Scientist: The target is an esterase from Acetobacteraceae, with this sequence: MMSDLSSRQYVIVHGYRATPEAHWFPWLKAQLEQTGAKVHVPALPSSQAPDPQIWAETLNTVLPHLTPQTVLIGHSLGCITLLRHLLSRPVGETLGGYVLISGFDQPLEALPHLNGFTDCPLDYDALRRLSAFRASVFSDNDLVVAPQCSRSLAASLQTTTLEVPGGGHFLGREGFEQFPALLDLLQQV

The starting minibinder is: SLLEAILAPKIRRLAELQRKGMRERARRAAQGKLPDEGMSEEEQADQREFEALRKIYIENTPL

Backbone model:
């Protein structure tokens, strides 16, 4: 194996009311940094009252270009946010992978004020072409994003799936301050 | 915190209702029925309680 002259880059995209310090994000960042990777966890503005255009503009600023060393990891609302970011990149760019934890691309009944994030249909063919490594992680008991929503998105994107029984919404409160199964999955990138 | 103390019993009740609903759906599937086929009045009341508690939980939880 010829060693890559640039290190792998990970971007963790948080969700609604979250911060870069939430849940498993700091733990995963530390684990990945131990391998020599660069890890960014951008603080998306006003996460308590998020705006899809402002979140898109924030990602455009933080990650203007994709490279084969780039891996994006989304949680919840961060999943649709990163997918829209991928669709807006210059033609010809590809990335090393994307991982969608509790992802969805349809309106959530319990959170109608977030419907602006899911107003525009995704181009699934384009998203599949952007990376060979595509993964979805979801549980069987998520109280926020019904597991069928994540399963449907996974089918549309033809992702490798990791179903975690009892994982809930993968929140720190639910025991996910560490997430070893996700770290193991990322070794496949 | 006071919020955590207020939410804790709601979270426990949510988990209880979720497990109960999963068992009822599994029983119907074993009988070849749709997940909601023939839900009793008690089950329908459980569903309404679940949705109300879930809304409170979601509204007070970073996601």
């Amino acid at each position: 194996m010829m060693s890559d002259l640039s290190s792998r880059q990970y971007v963790i995209v948080h969700g609604y009311r979250a911060t870069p310090e939430a849940h498993w994000f700091p733990w995963l960042k530390a684990q990945l940094e131990q391998t020599g990777a660069k890890v960014h966890v951008p603080a998306l503005p006003s996460s308590q009252a998020p705006d899809p255009q402002i979140w898109a503009e924030t990602l455009n600023t933080v990650l203007p270009h994709l490279t084969p060393q780039t891996v994006l990891i989304g949680h919840s609302l961060g999943c649709i946010t990163l997918l829209r970011h991928l669709l807006s990149r210059p033609v010809g760019e590809t990335l090393g992978g994307y991982v969608l934890i509790s992802g969805f691309d349809q309106p959530l009944e319990a959170l109608p004020h977030l419907n602006g994030f899911t107003d525009c249909p995704l181009d699934y063919d384009a998203l599949r072409r952007l990376s060979a490594f595509r993964a979805s992680v979801f549980s069987d008991n998520d109280l926020v994003v019904a597991p069928q929503c994540s399963r449907s998105l996974a089918a549309s994107l033809q992702t490798t799936t990791l179903e975690v029984p009892g994982g809930g919404h993968f929140l720190g409160r639910e025991g996910f301050e560490q997430f070893p199964a996700l770290l193991d999955l990322l070794q496949q990138v | 915190s006071l919020l955590e103390a207020i939410l804790a019993p709601k979270i426990r009740r949510l988990a209880e209702l979720q497990r109960k609903g999963m068992r009822e759906r599994a029983r119907r599937a074993a009988q070849g029925k749709l997940p909601d086929e023939g839900m009793s009045e008690e089950e329908q009341a459980d569903q309404r309680e679940f949705e109300a508690l879930r809304k409170i939980y979601i509204e007070n939880t970073p996601l």

All structures and binding effects discussed here are inferred by computation, not observed in experiments.

Would the binder's L63Y variant be a stronger or a weaker candidate for binding the target?

Colleague: Far weaker, the prediction suggests. L63, the binder's last residue, nestles against the target's Y16, V144 and H169, and its backbone hydrogen-bonds to Y16 and H75. With tyrosine, no reliable bound arrangement emerges. The larger, polar-tipped ring probably fits that space poorly, so the starting design remains the running best.

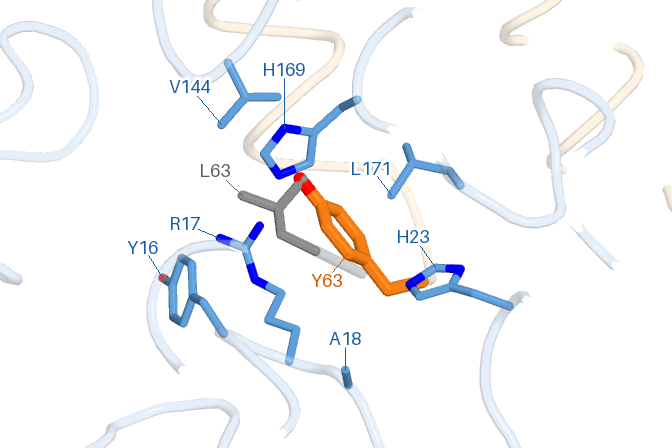
L63Y overlaid on the earlier design's pose, with the old side chain gray, the new one orange, and target residues including Y16, V144 and H169 blue. Throughout, dashed lines are the polar contacts of just the one model drawn; some don't hold up in repeat predictions, and the text doesn't count them.

Scientist: Would I11Y, in the binder's first helix, be a step backward?

Colleague: No, it is predicted to be a step forward. Isoleucine only grazes the target's R173, whereas tyrosine rests against it, plausibly because an aromatic ring offers arginine a broad, flat face. The binder's Y57 also meets R173, and its Q18 and M22 gain contact with the target's L143 and N141, respectively. Although binder T61 loses its hydrogen bond to R173, this becomes the running best.

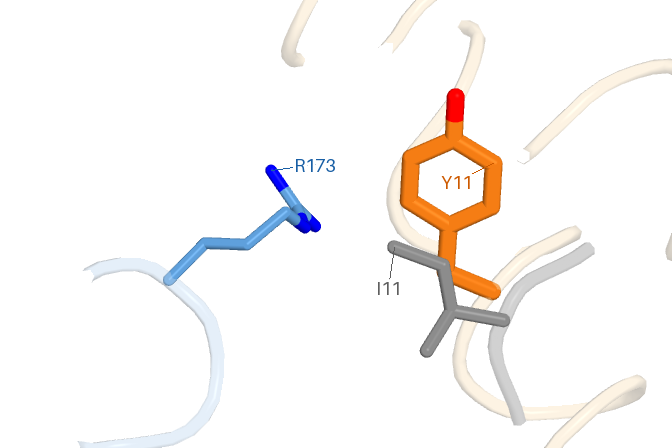
I11Y beside the target's R173.

Scientist: Is Q18N, in the same helix, an upgrade over the running best?

Colleague: No, it's a downgrade in predicted binding. Glutamine hydrogen-bonds to the backbone of the target's N141 and lies against both N141 and L143. Asparagine keeps only the L143 contact. It has the same amide group on a chain one carbon shorter, which apparently leaves N141 out of reach. Q18 stays.

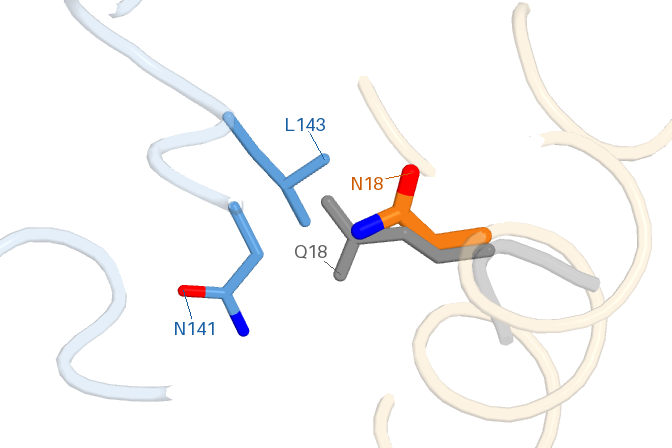
Q18N with the target's N141 and L143.

Scientist: Would P62V, in the binder's tail, make it better?

Colleague: Probably not; modelled binding looks about the same. Proline leans on the target's R17, while valine touches A18 and H23 instead. One compact nonpolar side chain seems able to stand in for another here, and the running best keeps proline.

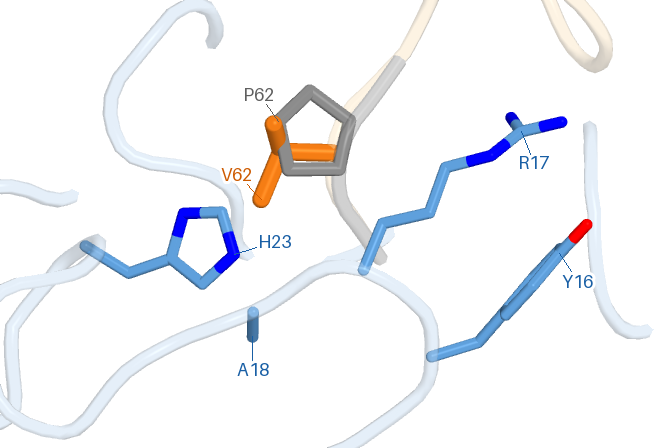
P62V near the target's R17, A18 and H23.

Scientist: Is this binder improved by I58E, in its second helix?

Colleague: It appears not; predicted binding worsens sharply. Isoleucine sits against the target's L111 and V144, with its backbone hydrogen-bonded to R17. The glutamate variant yields no trustworthy model of the complex. A charge beside those hydrophobic residues would likely give up water with little in return, so I58 is retained.

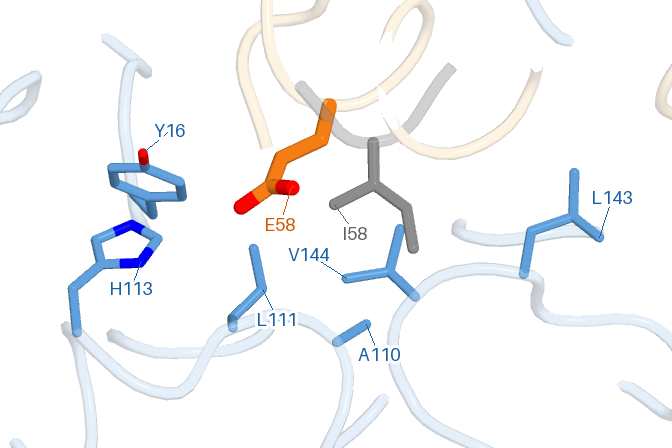
I58E among target residues including L111, L143 and V144.

Scientist: Would the L63V variant be a stronger or a weaker candidate?

Colleague: Weaker, by the prediction. Valine still touches the target's Y16, V144 and H169 and keeps the backbone bond to Y16, but its backbone now bonds to S76 and H169 in place of H75. Binder T61 loses its backbone bond to the target's R17, and binder M22 leaves N141. The smaller side chain may fill the space less well and let the tail shift. Leucine stays.

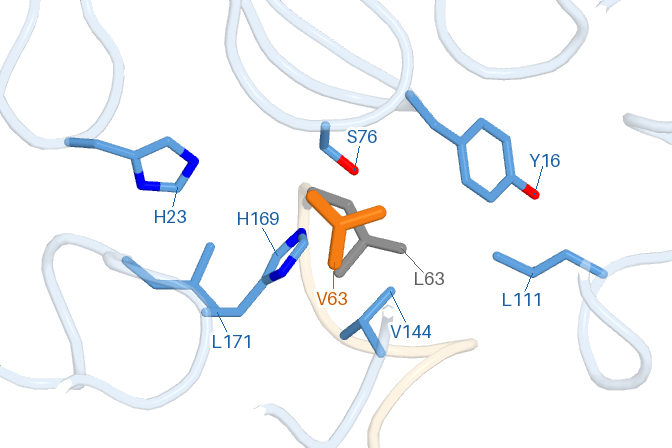
L63V with target residues including Y16, S76, V144 and H169.

Scientist: Would L63I be a step backward for this binder?

Colleague: No, the model has it more like standing still. Isoleucine preserves the contacts with the target's Y16, V144 and H169 and the backbone bond to Y16. The bond to H75 goes, while binder P62 gains contact with the target's H23. Matching leucine's size and oily character seems sufficient, but with no gain, the running best is unchanged.

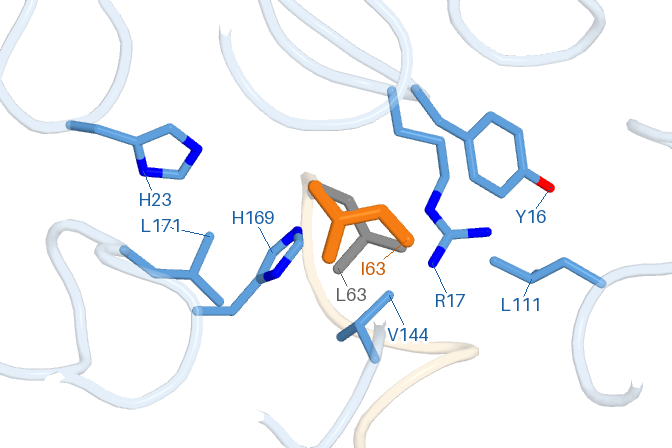
L63I with target residues including Y16, H23, V144 and H169.

Scientist: Is P62W an upgrade over the running best?

Colleague: No, it's a predicted downgrade. Where proline rests against the target's R17, tryptophan merely brushes R17, H23 and L171. New hydrogen bonds link the binder's R54, Y57 and L63 to the target's V144, R173 and H23, respectively. However, L63 loses its backbone bond to Y16, and the binder's Y11 and M22 part from R173 and N141. Since valine is tolerated, bulk is the likely problem. Proline remains.

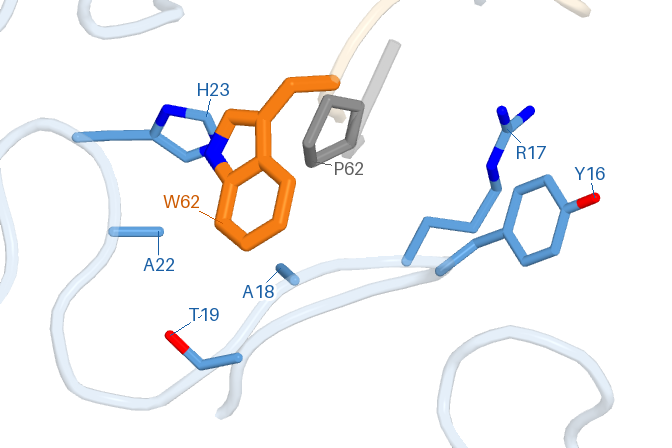
P62W near target residues including Y16, R17 and H23.

Scientist: Would Y11W make the binder better?

Colleague: Probably not; computed binding is essentially unchanged. Tryptophan makes only glancing contact with the target's R173, where tyrosine sits firmly against it. Meanwhile, the binder's N60 backbone and T61 gain hydrogen bonds to that arginine, which may offset the looser ring contact. Tyrosine is kept.

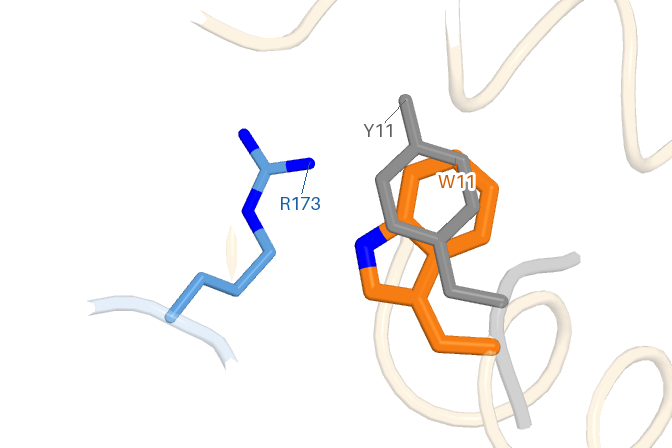
Y11W beside the target's R173.

Scientist: Is this binder improved by L63Q?

Colleague: It appears not; binding is predicted to be far worse. Glutamine retains leucine's contacts with the target's Y16, V144 and H169, along with the backbone bonds to Y16 and H75. Yet the binder's I58 and T61 lose their backbone bonds to R17, and its Y57 loses contact with R173. A polar amide is presumably costly in a space suited to leucine or isoleucine, even when it touches the same neighbours. L63 stays.

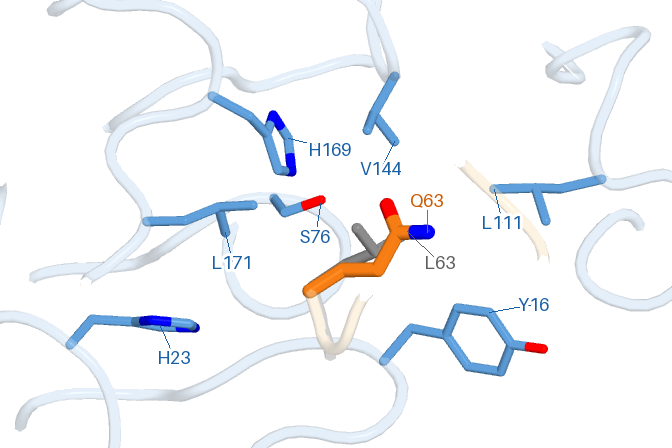
L63Q with target residues including Y16, V144 and H169.

Scientist: Would the Y57Q variant, altered in the second helix, be a stronger or a weaker candidate?

Colleague: Much weaker, it seems from the model. Tyrosine spans the target's L143, L171 and R173 and hydrogen-bonds to E174. Glutamine touches and hydrogen-bonds to R173 alone, and binder I58 slips off V144. In the binder's tail, T61 gains contact with the target's L171, and P62 with A18 and H23. These evidently cannot replace a ring that covers hydrophobic surface while offering a hydroxyl to an acid. Y57 is retained.

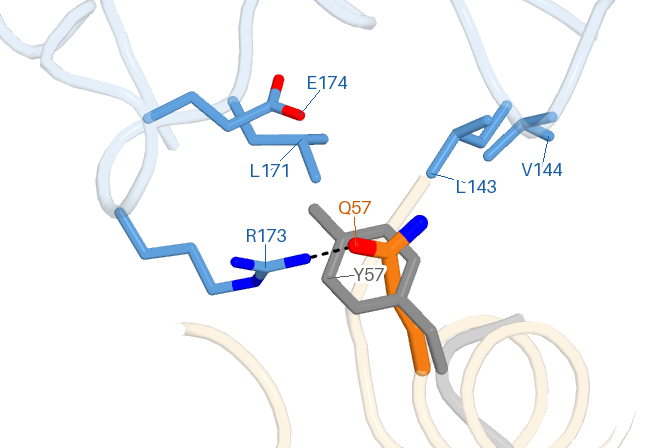
Y57Q with target residues including L143, L171, R173 and E174.

Scientist: Would L14F, in the first helix, be a step backward?

Colleague: Yes, predicted binding worsens greatly. Both side chains touch the target's L143, but with phenylalanine the binder's Y57 loses L143, its I58 loses V144, and its M22 loses N141. The larger ring may crowd this patch and hold its neighbours away from the target. Leucine stays.

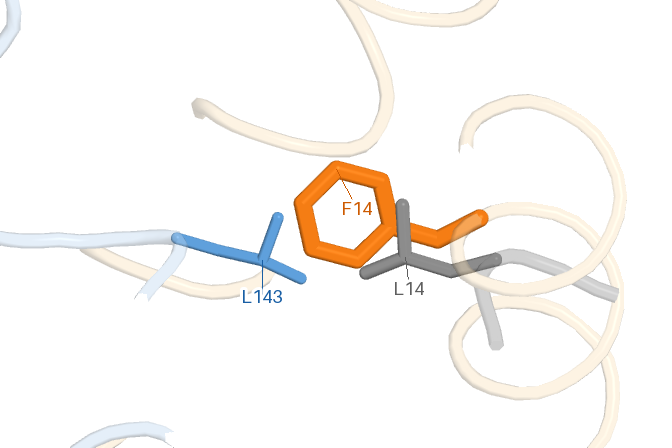
L14F beside the target's L143.

Scientist: Is F50V, in the second helix, an upgrade over the running best?

Colleague: No, it's expected to be a downgrade. Phenylalanine reaches the target's L143, whereas valine makes no lasting contact with the target, and binder M22 loses N141 as well. Valine is hydrophobic too, but is probably too short to bridge the gap. F50 is kept.

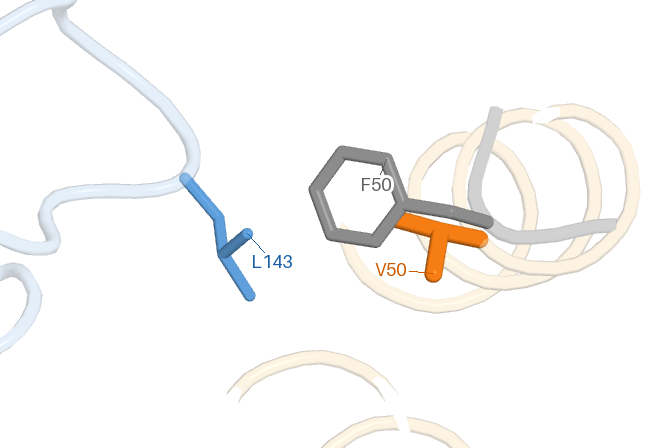
F50V near the target's L143.

Scientist: Would K33R make the binder better?

Colleague: Probably not; the prediction hardly moves. This position lies in a binder loop, and neither lysine nor arginine engages the target consistently. The substitution also preserves the positive charge, so there is little reason for a difference. Lysine stays.

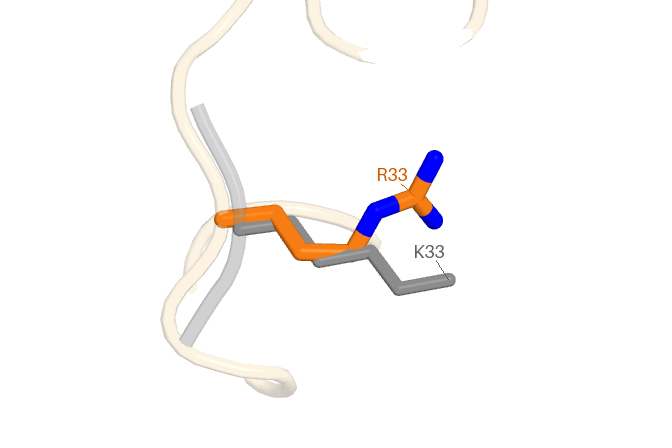
K33R, with no target residue close enough to be drawn.

Scientist: Is this binder improved by T61S, in its tail?

Colleague: It appears so; predicted binding improves. Serine keeps threonine's backbone bond to the target's R17 and adds a hydrogen bond to R173. Binder R54 gains a salt bridge with the target's E109, and binder Y57 gains contact with V144 and E174, while the binder's M22, I58 and P62 lose contact with N141, V144 and R17, respectively. Dropping a methyl group may let the tail settle differently. Threonine also bonds to R173 in some other designs, so that bond alone may not explain the gain. This becomes the running best.

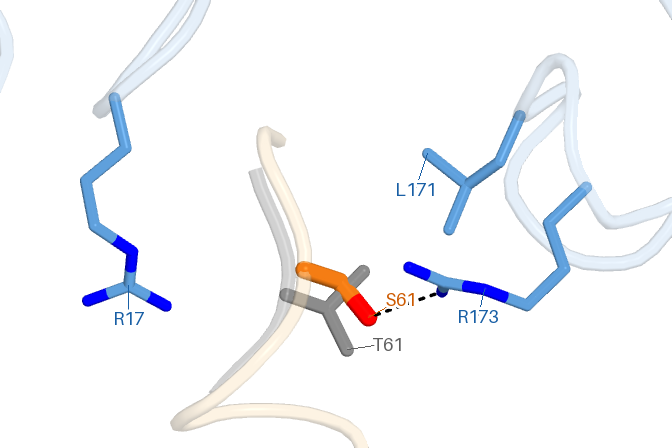
T61S with the target's R17, L171 and R173.

Scientist: Which design comes out best overall?

Colleague: The one carrying I11Y and T61S. It is predicted to bind far better than the starting design, with a confidently modelled interface. Its sequence is: SLLEAILAPKYRRLAELQRKGMRERARRAAQGKLPDEGMSEEEQADQREFEALRKIYIENSPL

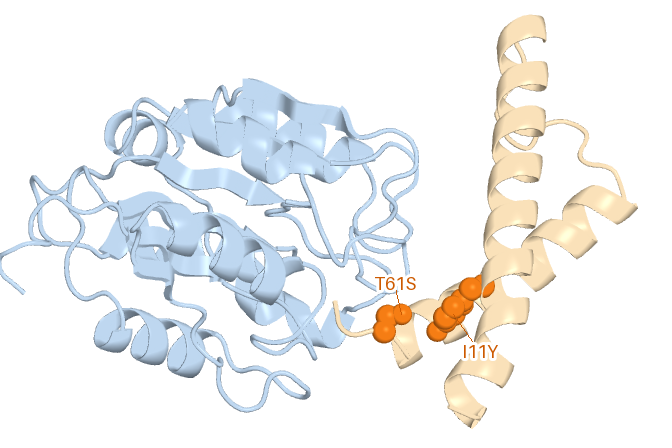
The whole final complex, with the target pale blue, the binder pale orange, and the side chains changed by I11Y and T61S as orange spheres.

Scientist: What does this target want from a binder?

Colleague: The predictions favor a closely fitted hydrophobic patch around the target's L143, built from the binder's L14, F50 and Y57, with I58 nearby against L111. Around it, they favor glutamine at binder position 18 to reach the target's N141, the hydroxyl of binder Y57 for E174, and an aromatic residue at position 11 beside R173. Binder R54 pairs with the target's E109, though no variant tests that position.

In the binder's tail, they favor serine at 61, a compact proline or valine at 62, and leucine or isoleucine at 63 against the target's Y16, V144 and H169, with backbone hydrogen bonds to Y16 and R17 preserved.

The changes to avoid in the binder are extra bulk at 14, 62 or 63, shorter side chains at 18, 50 or 63, a negative charge at 58, and a polar amide at 57 or 63. Across this interface, the predictions favor side chains that match both the size and the polarity of the space they occupy.